# Fitting an antibody to a helical face of human NOM1

This site on human nucleolar MIF4G domain-containing protein 1 (NOM1) mixes exposed hydrocarbon with acidic and basic side chains. An antibody Fv has to cover the greasy patches without burying the neighbouring charges unpaired.

Target sequence: KKHVKGLLNRLSEPNMASISGQLEELYMAHSRKDMNDTLTSALMGACVTASAMPSRLMMEHVLLVSILHHTVGIEVGAHFLEAVVRKFDAIYKYGSEGKECDNLFTVIAHLYNFHVVQSLLIFDILKKLIGTFTEKDIELILLMLKNVGFSLRKDDALSLKELITEAQTKASGAGSEFQDQTRIRFMLETMLALKNND

Starting Fv: VH: QVQLVQSGAEVKKPGSSVKVSCKASGYTFESYAMHWVRQAPGQGLEWIGRIIPIFDTANYNQKFKGRATITADKSTSTAYMELSSLRSEDTAVYYCARDRLYSGSYFDYWGQGTLVTVSS VL: QIQLTQSPSSLSASVGDRVTITCSASSSVHYMYWYQQKPGKAPKAWIYYASSLESGVPSRFSGSGSGTDYTLTISSLQPEDFATYYCQQYHRYPLTFGGGTKVEIK

A model of the two together, with the target as the first chain:
Amino acid sequence: KKHVKGLLNRLSEPNMASISGQLEELYMAHSRKDMNDTLTSALMGACVTASAMPSRLMMEHVLLVSILHHTVGIEVGAHFLEAVVRKFDAIYKYGSEGKECDNLFTVIAHLYNFHVVQSLLIFDILKKLIGTFTEKDIELILLMLKNVGFSLRKDDALSLKELITEAQTKASGAGSEFQDQTRIRFMLETMLALKNND
Amino acid sequence: QVQLVQSGAEVKKPGSSVKVSCKASGYTFESYAMHWVRQAPGQGLEWIGRIIPIFDTANYNQKFKGRATITADKSTSTAYMELSSLRSEDTAVYYCARDRLYSGSYFDYWGQGTLVTVSS
Amino acid sequence: QIQLTQSPSSLSASVGDRVTITCSASSSVHYMYWYQQKPGKAPKAWIYYASSLESGVPSRFSGSGSGTDYTLTISSLQPEDFATYYCQQYHRYPLTFGGGTKVEIK
Repeated sequence: KKHVKGLLNRLSEPNMASISGQLEELYMAHSRKDMNDTLTSALMGACVTASAMPSRLMMEHVLLVSILHHTVGIEVGAHFLEAVVRKFDAIYKYGSEGKECDNLFTVIAHLYNFHVVQSLLIFDILKKLIGTFTEKDIELILLMLKNVGFSLRKDDALSLKELITEAQTKASGAGSEFQDQTRIRFMLETMLALKNND
Repeated sequence: QVQLVQSGAEVKKPGSSVKVSCKASGYTFESYAMHWVRQAPGQGLEWIGRIIPIFDTANYNQKFKGRATITADKSTSTAYMELSSLRSEDTAVYYCARDRLYSGSYFDYWGQGTLVTVSS
Repeated sequence: QIQLTQSPSSLSASVGDRVTITCSASSSVHYMYWYQQKPGKAPKAWIYYASSLESGVPSRFSGSGSGTDYTLTISSLQPEDFATYYCQQYHRYPLTFGGGTKVEIK
């Protein structure tokens, strides 16, 4: 665990191949379960904090997961994704005053961008947020679209169009419940810009 | 150990509906996508759709849009697939299959299958 | 939707023969997955990421390919390999399967 943490602390784009290679060697020398548990725990500790993580640093950590997922085995990414999703569900249900929820959401966005998960997971999450349609949900929708919106349009423009229609319907029925309609309007404008390739 | 146990065979009349269940055990049910796939007699495999129980969201093959409903009950670790407006060509074995949350996964565990026969 | 064309649709071969099954996608996919299905049974996961063997799959099986063209090879056919083999893509919904290749032992 201490060795894995040390490798993660030094991780950067120029040394990515060296760090991933060393982790691959550790996977060969230890049980897959022990390595998956250790790597996931270390990554969660690094990426899922109450404070905002620098965008490039988070991206580099998730890229490492993607490399190992494809070179060592799909269980690397699956084990990490399970931890991320369970933590997100807990934080989303019970709240957090820090940046943990945003960080987890950004990790999920990077997992999609680096081909660990497919667009349908992203659409499922967005549909859930549109269904509950709280002010927090709107901010999370905007965060996701900022990170993956163009990729979603490229991968499945029809599902994106369907999502926008659901959001428009929900927004038209929600006017009296929100103190500030500006964020709803901005969300809809952002979605329409993605649909129109703007 | 992962197990997916499906409900028993059914015989249905055209125009009716069928609801097939898939009870999961041996893993964290809500954290894995559950897919439904059917196989008509002597034919290949056809994907119907899937659900992710933790998000309670479903997606369907367009071929079945409006006829298929996929749901999950997290408290019983059971997924369901309901197919309405049945026709004779819906006669098939219906399988549930587990997927590891879109991580580039495949269907790693399958239920035993449920034969649905739509009488002509 | 991405169509997968398997070839041949069936084959008959002797124990010890080398058998090759092909799967061609109508557009490029990231990876191909393979399942083995025996009569009366559910499919079993067999090969993932085009070339990685599922746990318990004998080493006489191999997978290869990229883009649109993928193969499953059995280097020395055994009696227990009698089954139908399906390829599957996850690249784009709807998920699709090849039509299957039935392998029969002479």

All structures and outcomes here are computed, so each verdict reflects a predicted interface and not a measured affinity. Antibody residues are marked HC (heavy chain) or LC (light chain) and numbered sequentially along each chain; unmarked residues belong to NOM1.

Initially, HC I54 and HC F55 cover V85, while HC E30 pairs with R86 and HC R50 with D124. Tyrosines from both chains surround I74. Each variant is compared with the parent, the best design so far.

## 1. HC E30D and HC G104H

HC E30D with HC G104H leaves the prediction level. The shorter acid keeps its salt bridge to R86. The histidine lies against H115 and hydrogen-bonds to its backbone, where glycine had no lasting contact, but the pair brings no net advantage and is dropped.

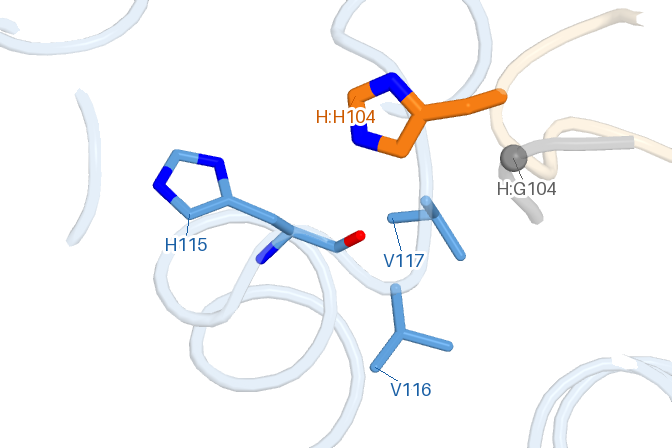
HC G104H beside target H115, V116 and V117, with the old residue gray, the new orange and the target blue. The close-ups each come from a single predicted structure, whose polar contacts are dashed; some don't hold up in repeat predictions, and the text doesn't count them.

## 2. HC I54K and HC F55V

HC I54K plus HC F55V comes out far behind. Both original residues covered V85, with the isoleucine also meeting D89, and the variant cannot be placed reliably. Losing hydrophobic cover is a plausible cause, though neither mutation can be blamed individually.

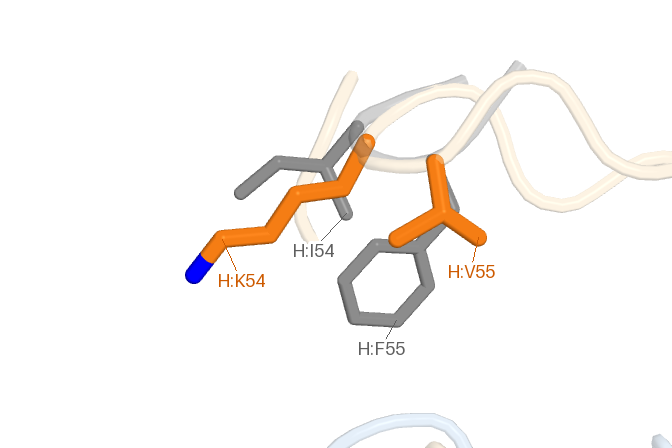
HC I54K and HC F55V, with the parent superimposed on the variant's pose.

## 3. HC E30D and LC H91S

Combining HC E30D with LC H91S is superior by the score and gives a new parent. The R86 salt bridge fades to a marginal contact, and serine grazes S119 and L120 where histidine grazed Q118. HC S103 gains contact with V117, but these shifts hardly explain the improvement.

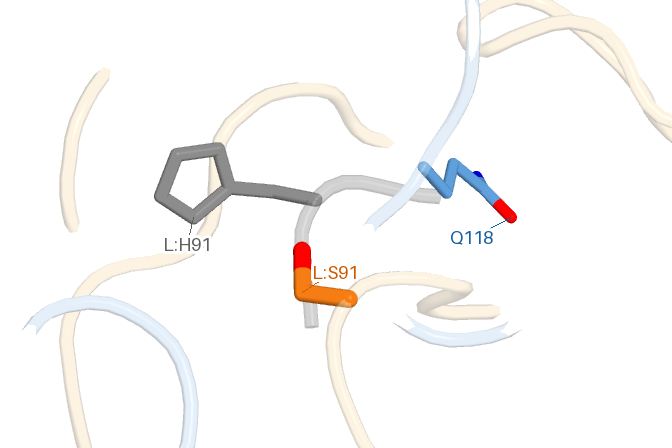
LC H91S near target Q118.

## 4. HC L101F

HC L101F ties with the parent and is not kept. Leucine rested on L81, whereas the ring lies against E75 and A78. Meanwhile HC S31 replaces HC Y32 in hydrogen-bonding to E82, suggesting an even exchange of contacts.

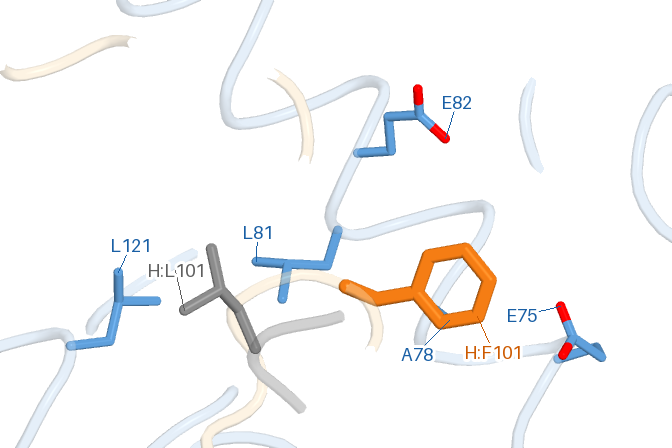
HC L101F among target E75, A78, L81, E82 and L121.

## 5. HC A33T and LC S91H

HC A33T with LC S91H makes no appreciable difference, so the parent stands. Neither residue at HC 33 engages the target steadily. The restored histidine, unlike serine, hydrogen-bonds to the D155 backbone, and LC H30 also reaches D155, while HC S103 leaves V117.

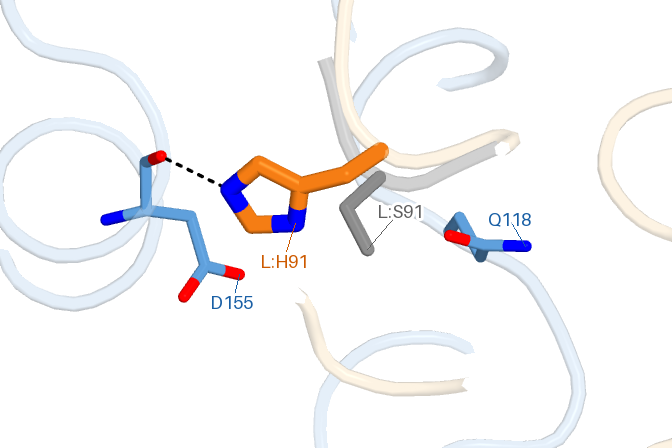
LC S91H with target Q118 and D155.

## 6. LC R92K

LC R92K is expected to give a weaker binder and is discarded. Arginine lay against D156, while lysine only brushes D155. Charge is conserved, so the reach and flat shape of the guanidinium group may matter in this parent.

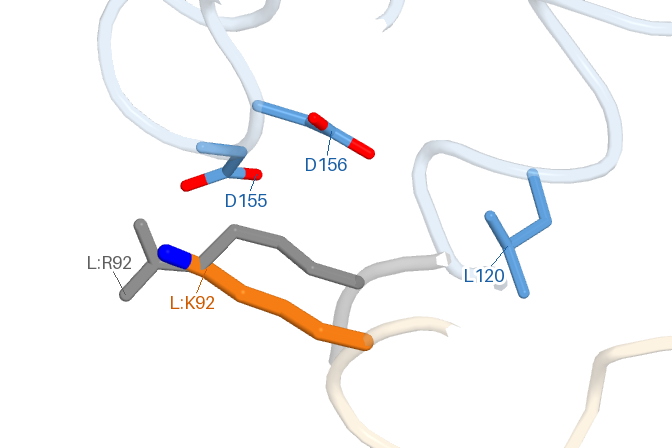
LC R92K near target L120, D155 and D156.

## 7. LC S91H and LC L95Y

Together, LC S91H and LC L95Y fall behind in the prediction. Tyrosine settles against L120, which leucine scarcely reached, but LC Y90 loses its own contact there, and the histidine merely skims Q118 and D155. The new ring may simply displace a useful neighbour.

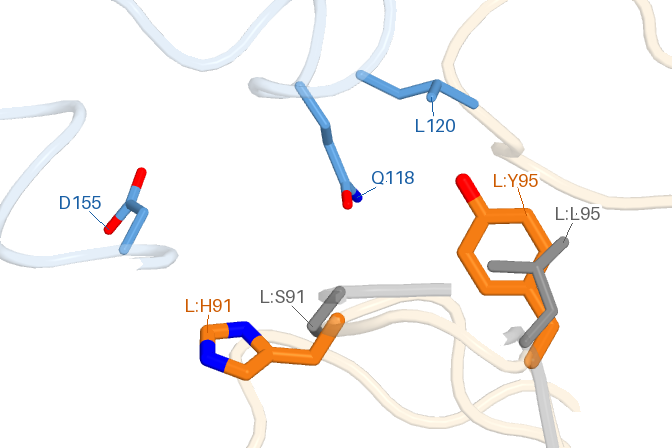
LC S91H and LC L95Y around target Q118, L120 and D155.

## 8. HC T57Y and LC S91H

HC T57Y with LC S91H comes out ahead, and both are carried forward. Threonine met only D124; tyrosine spans D124, K127 and K128, plausibly using the lysines' hydrocarbon stems. HC F55 gains a backbone hydrogen bond with K128, and the histidine bonds to the D155 backbone. Since LC S91H has accompanied no earlier gain, tyrosine is the likelier contributor, though this comparison cannot separate them.

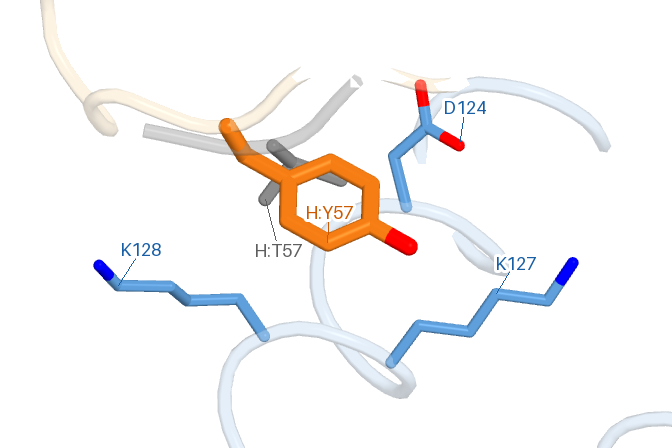
HC T57Y beside target D124, K127 and K128.

## 9. HC Y57T and HC L101I

The variant with HC Y57T and HC L101I is inferior by the score. Threonine retains only a glancing contact with K128, and isoleucine largely loses the leucine's hold on L121. The bond between HC F55 and K128 also disappears. Thinner packing at either position could be responsible.

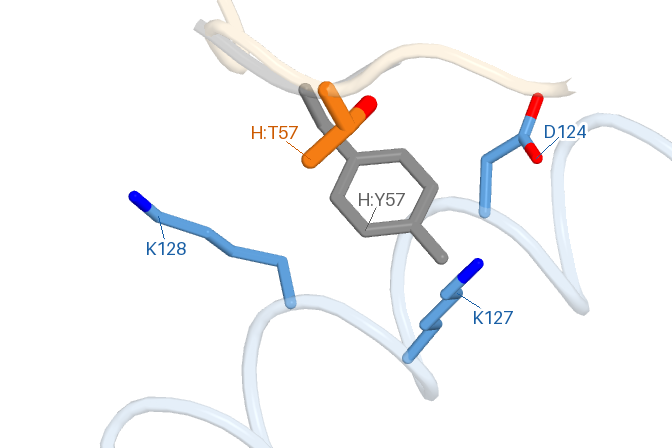
HC Y57T with target D124, K127 and K128.

## 10. HC Y27G, HC Y57I and LC R92K

HC Y27G, HC Y57I and LC R92K edge slightly ahead together and become the parent. Isoleucine keeps D124 and K128 but gives up K127, so a ring appears dispensable. Lysine stays against D156 without arginine's salt bridge or its bond to D155. HC 27 has no persistent contact either way, although neighbouring HC T28 now engages E82, perhaps because glycine loosens the loop.

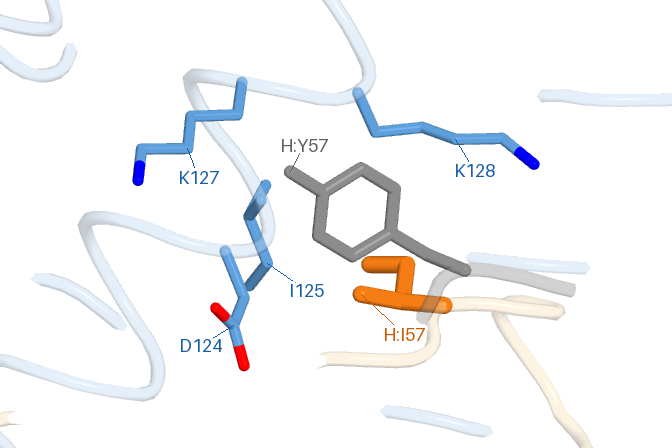
HC Y57I among target D124, I125, K127 and K128.

## 11. HC G27Y, HC I57T and LC K92R

With HC G27Y, HC I57T and LC K92R, predicted binding is much weaker. Arginine regains the D156 salt bridge and HC 27 stays disengaged, but threonine loses D124 and K128, and HC N59 loses its bond to D124. This sequence differs from variant 8 only at HC 57, and that design trails the parent only slightly, which implicates the threonine.

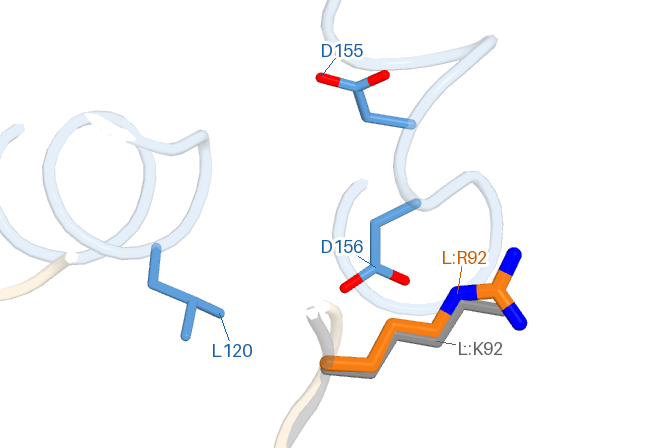
LC K92R beside target L120, D155 and D156.

## 12. HC Y102F and LC K92R

HC Y102F plus LC K92R scores about the same as the parent, which stays. Tyrosine hardly reached L81, whereas phenylalanine nestles against L81, V85 and L121, as suits a ring without a hydroxyl. Arginine recovers its polar bonds to D155 and D156. The contacts do not explain why no gain follows.

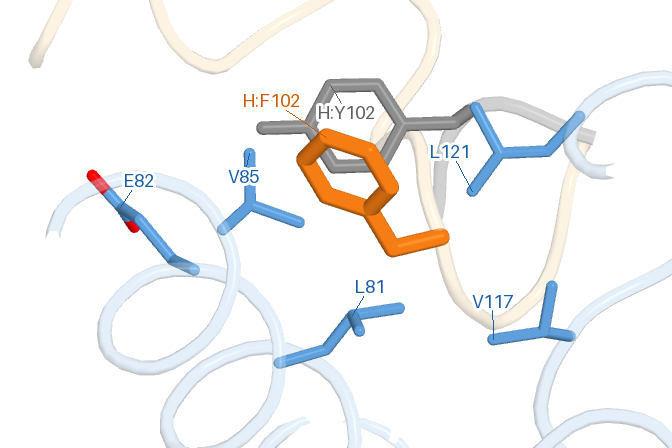
HC Y102F among target L81, E82, V85, V117 and L121.

## 13. HC T28S and LC K92R

The prediction is essentially unchanged by HC T28S with LC K92R, and neither is kept. Serine hydrogen-bonds to both E82 and R86 but lacks threonine's packing against E82, consistent with losing a methyl group. Arginine again pairs with D156 without evident benefit.

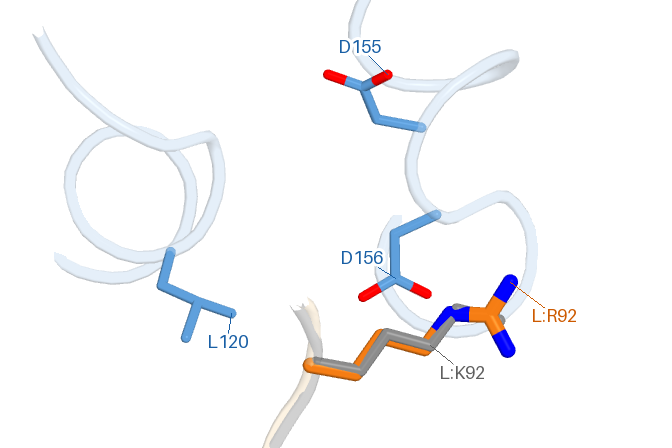
LC K92R with target L120, D155 and D156.

## 14. HC I54R and LC K92R

HC I54R with LC K92R comes out behind. The HC arginine forms a salt bridge with D89, but abandons V85 and brings positive charge close to R86, which loses its pairing with HC D30. LC K92R restores the same bonds as in variant 12, where it was tolerated, so suspicion falls on HC I54R.

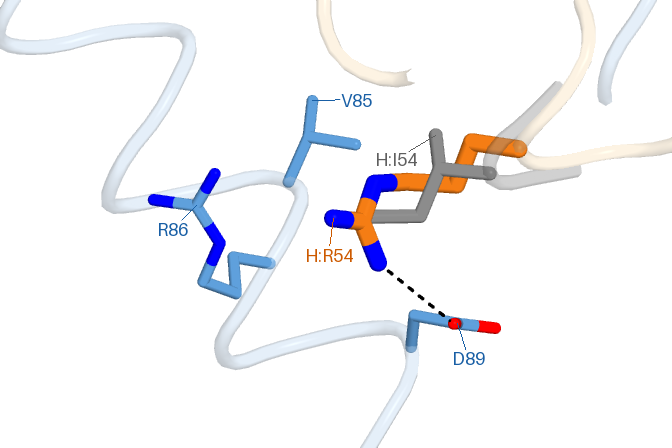
HC I54R beside target V85, R86 and D89.

## The resulting design and what the site favors

Variant 10 is the best overall and is predicted to be a far stronger binder than the start. It carries HC Y27G, HC E30D, HC T57I and LC R92K.

Final Fv: VH: QVQLVQSGAEVKKPGSSVKVSCKASGGTFDSYAMHWVRQAPGQGLEWIGRIIPIFDIANYNQKFKGRATITADKSTSTAYMELSSLRSEDTAVYYCARDRLYSGSYFDYWGQGTLVTVSS VL: QIQLTQSPSSLSASVGDRVTITCSASSSVHYMYWYQQKPGKAPKAWIYYASSLESGVPSRFSGSGSGTDYTLTISSLQPEDFATYYCQQYHKYPLTFGGGTKVEIK

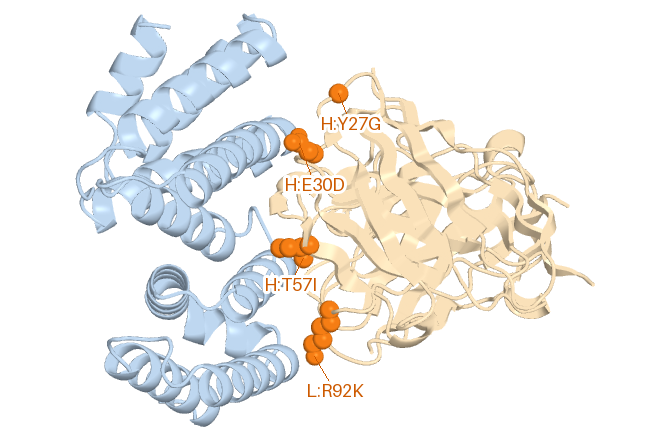
The final complex, with NOM1 pale blue, the Fv pale orange and side chains that differ from the start as orange spheres.

The predictions favor a hydrophobic CDR-H2, with HC I54 and HC F55 over V85 and isoleucine or tyrosine at HC 57 against D124 and K128. Polar partners surround this patch: an acid at HC 30 for R86, small hydroxyl side chains for E82, and HC R50 and HC N59 for D124. Tyrosines cover I74 and L120, although no variant tests them.

Near D155 and D156, the preference depends on context: lysine at LC 92 loses when introduced alone, yet appears in the best design. The predictions argue against threonine at HC 57, and more tentatively against positive charge at HC 54, a smaller residue at HC 55 or more bulk at LC 95. An added salt bridge does not rescue the variants that give up CDR-H2 packing.